A leucine at the end of a helix, with acidic side chains close by, is the landmark of this site. It belongs to a DUF1819 family protein from Liquorilactobacillus, and the binder is a nanobody. Every structure and binding outcome here is computed, and none has been measured.

The target, which may be one domain of the full protein: MAKYSASIVSHALWFSEFKEYLNLYLAEKTIDEINELSDDENFLQLKTKKRARQVSRILGNRIQKIDKSILKLFPQLDVSNQKIVDLLGIMLNSQLFSEFLYETYRQEMILGDMKLENFEIQSFFNQKQMENKQVEAWTDQTIKRLKGSFKTFLREASLTKPAKDYDIVTPVLLDHRLHNLMLQHNLEYYLAALEGH

The starting nanobody, numbered sequentially along the chain: QVQLVESGGGLVQAGGSLRLSCAASGSSFSIYPIGWYRQAPGKQRDFLAVIKPNGGTKYADSVKGRFTISRDNAKNTAYLQMNSLKVEDTAVYYCAAFDIKDSGQAYWGQGTQVTVSS

That leucine is the target's L111, and the starting binder surrounds it with P33, Y37, V50, F98 and I100. Each mutant is made from the running best and compared with it, beginning with the starting design.

## Arginine at 58

The first mutant changes K to R at position 58, in CDR2. The lysine forms salt bridges with the target's E108, D113, E117 and E120, lies against F119, and hydrogen-bonds to the backbone of K115. What happens to predicted binding?

Decline. The mutant has no reliable placement on the target. Arginine keeps the charge, so the likely trouble is shape: its broad, flat tip may not fit where lysine's compact one does. The starting design stays.

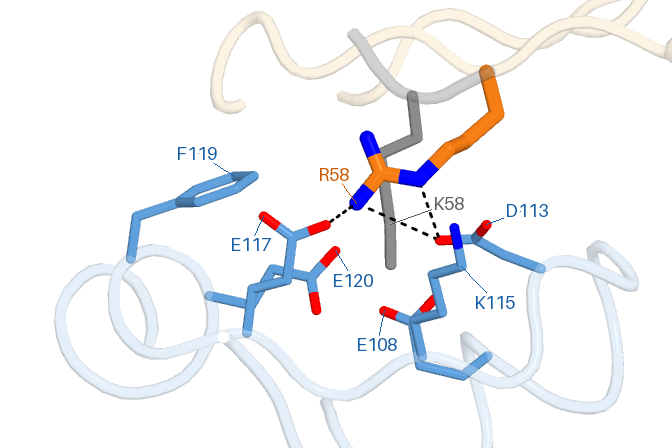
K to R at position 58 with target residues E108, D113, K115, E117, F119 and E120, showing the old side chain in gray, the new one in orange and the target in blue. The close-ups each come from a single predicted structure, whose polar contacts are dashed; the text counts only contacts that most of the models share.

## Phenylalanine at 102, glutamate at 104

This mutant changes D to F at position 102 and G to E at position 104, both in CDR3. The aspartate's backbone hydrogen-bonds to the target's Y102, while the glycine grazes R106 and I110. Is it true that the mutant is predicted to bind less well?

True, and by a wide margin, so both changes are dropped. No dependable binding arrangement emerges. Glutamate may crowd a spot where glycine needs little room, but this mutant cannot separate the changes.

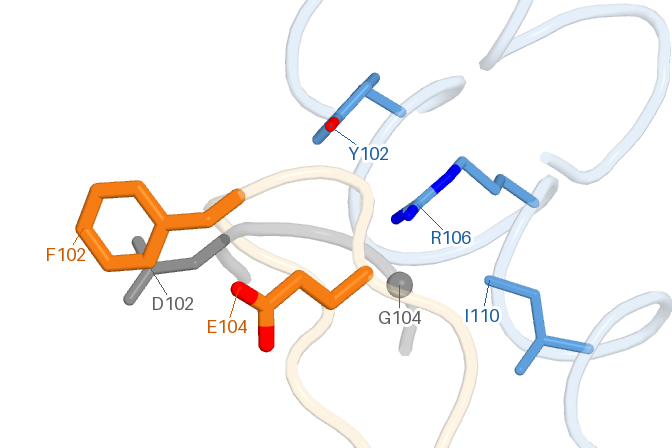
D to F at position 102 and G to E at position 104, with target residues Y102, R106 and I110.

## Tyrosine at 52, glutamate at 58

Here CDR2 changes K to Y at position 52 and K to E at position 58. Both lysines form salt bridges with the target's E108 and E120, and the one at 58 also reaches D113 and E117. Does predicted affinity rise or fall?

It falls steeply, and the starting design stays. How the mutant would sit is uncertain. Glutamate at 58 would face acidic neighbors, making repulsion a plausible cause, though the tyrosine's share is unknown.

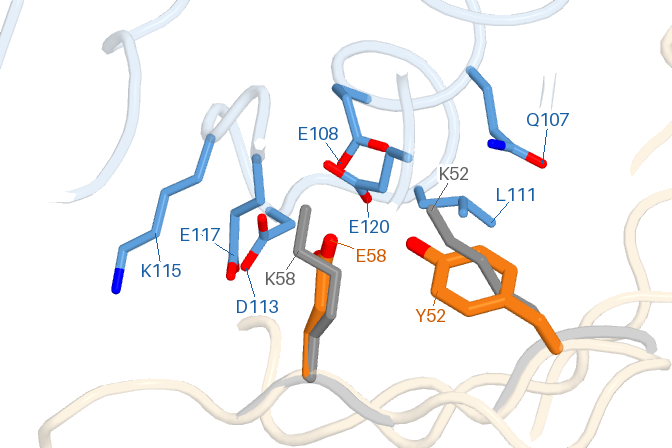
K to Y at position 52 and K to E at position 58, laid onto the earlier pose near target residues E108, D113, E117 and E120.

## Tyrosine at 102

Now D changes to Y at position 102, on its own. The aspartate holds the target's Y102 through a backbone hydrogen bond. What is the predicted effect on binding?

Essentially none, and the change is not kept. The backbone bond survives, although the binder's K58 stops resting against the target's E117. A backbone bond can tolerate different side chains, which probably explains the tie. Since an aromatic ring is acceptable here, suspicion for the earlier paired loss shifts toward glutamate at 104.

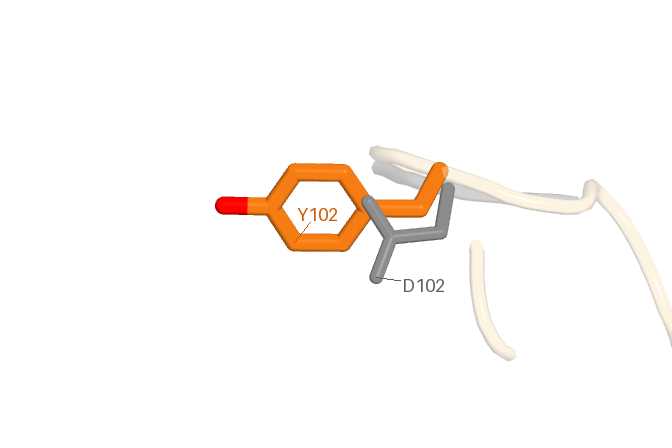
D to Y at position 102, with no target residue close enough to be drawn.

## Isoleucine at 50, glutamate at 102

This mutant changes V to I at position 50, in CDR2, and D to E at position 102. The valine touches the target's L111, and the aspartate makes its backbone bond to the target's Y102. Is the mutant expected to bind less well than the running best?

Yes, and neither change is kept. Isoleucine still meets L111, but glutamate only brushes the target's Y102 and R106, without the hydrogen bond. The binder's F47 also loses contact with the target's G112. Either modest enlargement might have nudged the fit.

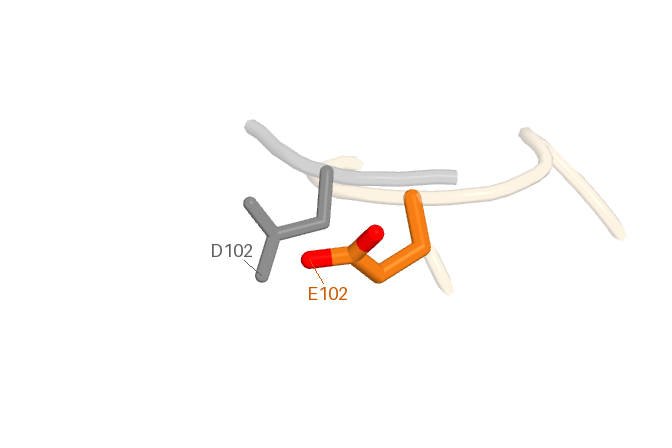
D to E at position 102, with no target residue near enough to appear.

## Phenylalanine at 58

Next, K changes to F at position 58. The lysine pairs with the target's acidic cluster and lies along its F119. Is affinity predicted to be gained or lost?

Lost, heavily, leaving the starting design in place. The prediction settles on no trustworthy pose. A ring could in principle pair with F119, but it offers neither salt bridges nor a side-chain hydrogen bond, and that likely costs too much.

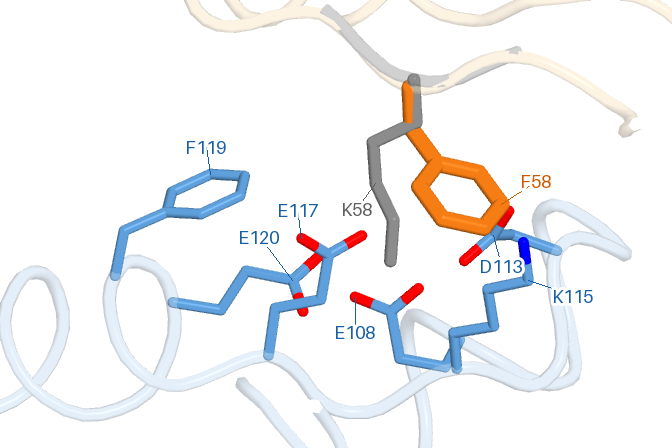
K to F at position 58, laid onto the earlier pose among target residues E108, D113, K115, E117, F119 and E120.

## Leucine at 52

This mutant changes K to L at position 52. The lysine forms salt bridges with the target's E108 and E120. How would you sum up the predicted effect?

Improvement, and this becomes the running best. Leucine gives up the salt bridges and settles against the target's F119. The binder's K58 already serves the same glutamates, so a nonpolar contact may be worth more here than another positive charge.

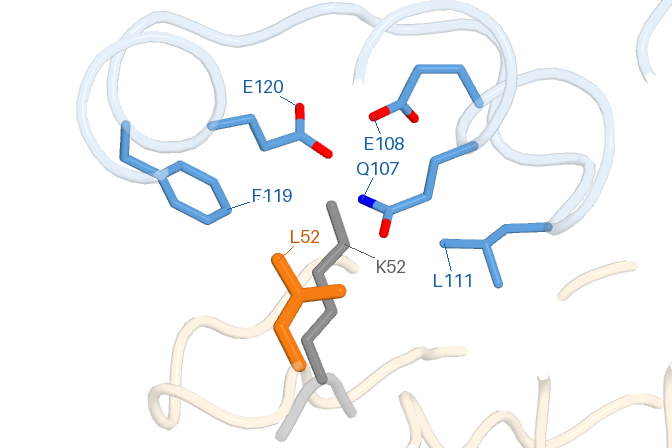
K to L at position 52, with target residues Q107, E108, L111, F119 and E120.

## Arginine at 58, aspartate at 100

With leucine at 52 carried forward, this mutant changes K to R at position 58 and I to D at position 100. The lysine pairs with the target's E108, D113 and E120. The isoleucine, in CDR3, rests against E103, Q107 and I110, and its backbone bonds to R106. Is it true that predicted binding weakens?

True, it weakens greatly, and both changes are discarded. The mutant cannot be placed with confidence. Arginine has already been unfavorable alone, and aspartate near the target's E103 could add repulsion, though its contribution is not isolated.

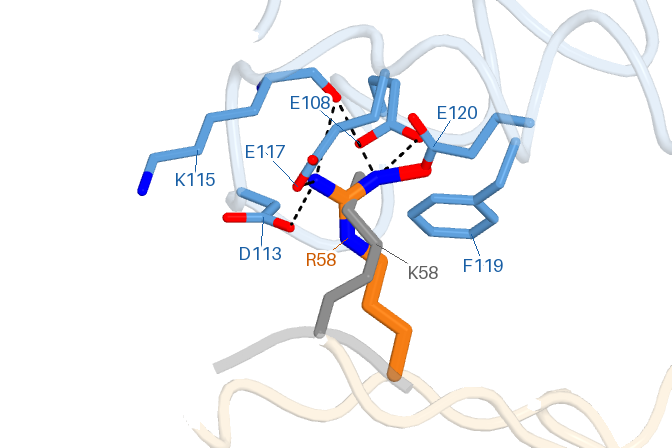
K to R at position 58, with target residues E108, D113, K115, E117, F119 and E120.

## Tyrosine at 104

Here G changes to Y at position 104. The glycine makes only glancing contact with the target's R106 and I110. Which way does predicted affinity move?

Sharply down, so glycine stays. Tyrosine reaches the target's R106, A192 and H197, and the binder's K101 gains contact with E103. These added contacts do not explain the loss. Perhaps the loop needs glycine's flexibility or small size, which would also fit the result with glutamate here.

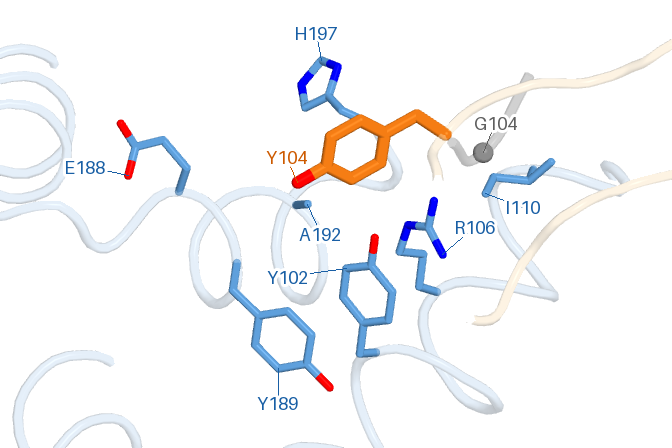
G to Y at position 104, with target residues including R106, I110, A192 and H197.

## Aspartate at 54, threonine at 103

This mutant changes N to D at position 54, in CDR2, and S to T at position 103, in CDR3. The asparagine just reaches the target's S123, and the serine skims R106. What is the prediction for binding?

Improvement, and both changes join the running best. Aspartate sits against the target's S123 and hydrogen-bonds to it and to N126, while threonine makes no lasting target contact. A carboxylate is a good acceptor for these polar side chains, but threonine could also help by shaping its loop, so the credit stays with the pair.

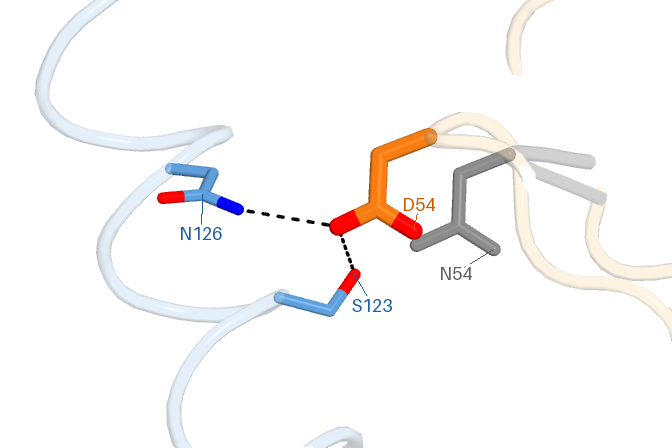
N to D at position 54, with target residues S123 and N126.

## Phenylalanine at 101

Now K changes to F at position 101, in CDR3. The lysine forms salt bridges with the target's E103 and E131, while sitting near the like-charged K128. Is the mutant predicted to bind less well?

It is, and lysine stays. Phenylalanine leans on the target's E103 without any charge pairing, and the binder's I100 loses its own contact with E103. The salt bridges apparently outweigh any repulsion from K128.

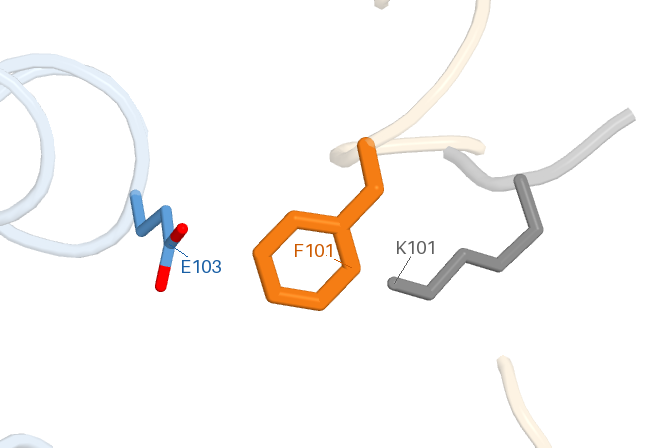
K to F at position 101 beside the target's E103, with the old binder laid onto the new pose.

## Tyrosine at 100

This mutant changes I to Y at position 100. In the running best, the isoleucine lies against the target's E103. Does it gain or lose predicted affinity?

It gains, becoming the running best. Tyrosine keeps the E103 contact and adds a hydrogen bond to the target's Q127, and the binder's K101 no longer sits close to the target's K128. A long side chain with a polar tip seems well suited to this polar stretch.

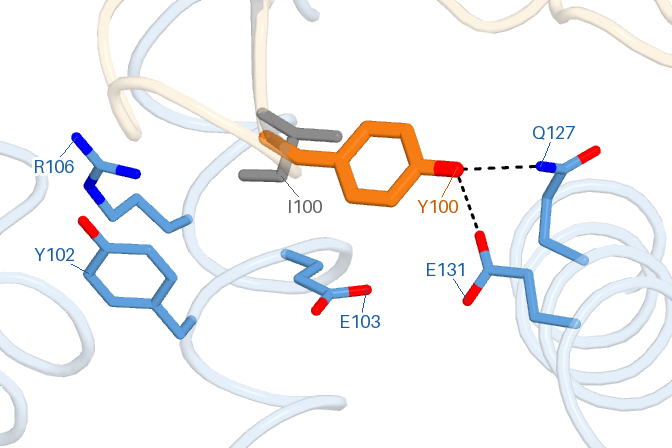
I to Y at position 100, with target residues Y102, E103, R106, Q127 and E131.

## Glutamine at 58

Here K changes to Q at position 58. The lysine still pairs with the target's E108, D113 and E120, touches F119, and bonds to the K115 backbone. What becomes of predicted binding?

It suffers a large decline, and the change is dropped. No convincing pose is found. Glutamine can donate hydrogen bonds but is shorter and neutral. Taken with the other replacements here, this suggests the site needs both lysine's charge and its shape.

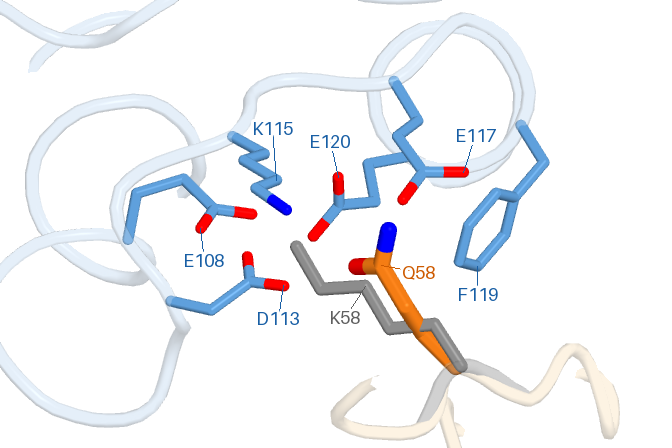
K to Q at position 58, laid onto the earlier pose with target residues E108, D113, K115, E117, F119 and E120.

## Phenylalanine at 56, serine at 96

This mutant changes G to F at position 56, in CDR2, and A to S at position 96, in CDR3. The glycine lightly touches the target's F119, and the alanine sits against L111. Is it true that the mutant is expected to bind less well?

True, far less well, and the running best stands. The binder shifts, bringing phenylalanine to the target's H197 and serine into a hydrogen bond with N186. The binder's F47, K58 and F98 lose contacts with the target's G112, E120 and R106, respectively. Bulk at 56 or polarity beside L111 could each unsettle the original fit.

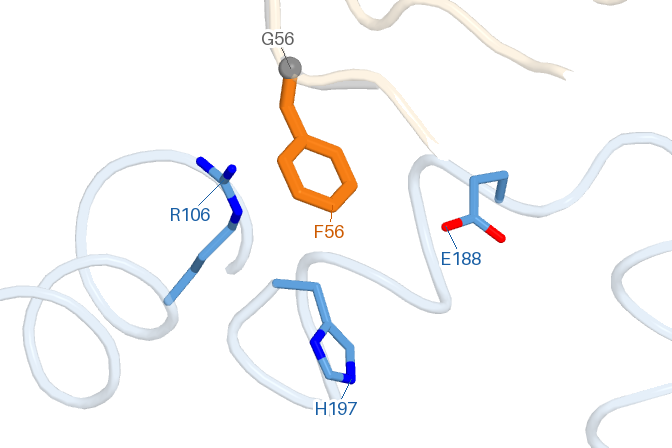
G to F at position 56 with target residues R106, E188 and H197, the old binder laid onto the new pose.

## Leucine at 98

Here F changes to L at position 98, in CDR3. The ring spreads across the target's E103, R106, Q107, I110 and L111. Is predicted affinity higher or lower?

Higher, and the change is kept. Leucine touches only the target's Q107 and L111, while the binder's P33 regains contact with L111. The smaller side chain may let the binder close more snugly around that residue.

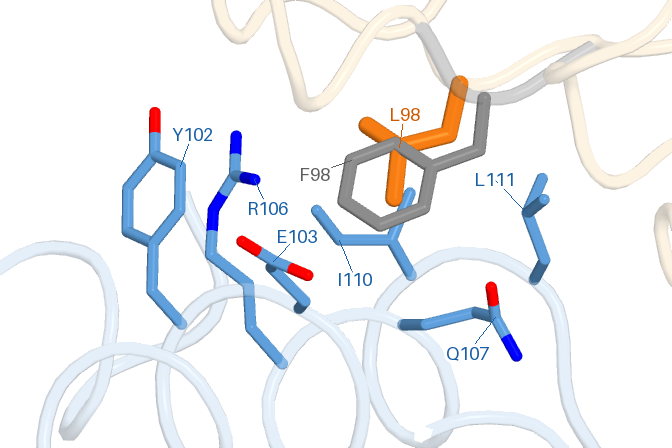
F to L at position 98, with target residues Y102, E103, R106, Q107, I110 and L111.

## What the predictions favor

That mutant is the best overall, with a confidently modelled interface and much better predicted binding than the start. It carries K to L at position 52, N to D at position 54, F to L at position 98, I to Y at position 100 and S to T at position 103.

Its sequence: QVQLVESGGGLVQAGGSLRLSCAASGSSFSIYPIGWYRQAPGKQRDFLAVILPDGGTKYADSVKGRFTISRDNAKNTAYLQMNSLKVEDTAVYYCAALDYKDTGQAYWGQGTQVTVSS

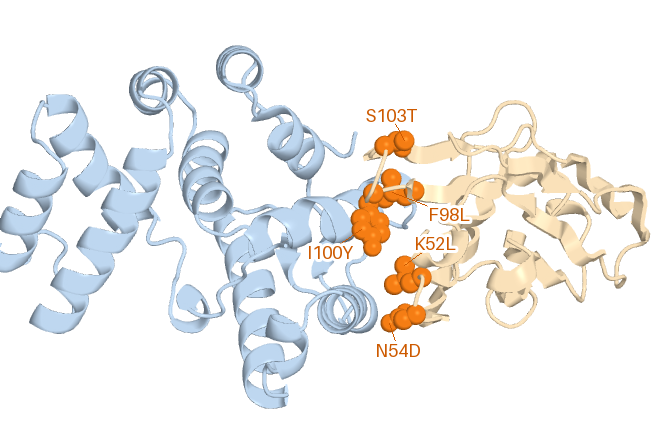
The final complex, with the target pale blue, the binder pale orange and the side chains that differ from the start as orange spheres.

The predictions favor a close nonpolar fit around the target's L111, supplied by the binder's P33, Y37 and L98. The binder's Y37 also bonds to the L111 backbone, and its F47 covers the target's G112 and D113. Lysine at 58 serves the target's E108, D113 and E120, with leucine at 52 against F119. Farther along, the predictions favor lysine at 101 for the target's E131 and tyrosine at 100 beside E103. Aspartate at 54 bonds to the target's S123 and N126, though it was only tried together with threonine at 103.

They argue against replacing lysine at 58, even with arginine, and against trading the charge at 101 for a ring. They also disfavor a large side chain at 104, where glycine's backbone bonds to the target's R106 in the final design. More tentatively, because these changes came in pairs, they discourage bulk at 56, polarity at 96 and an acid at 100.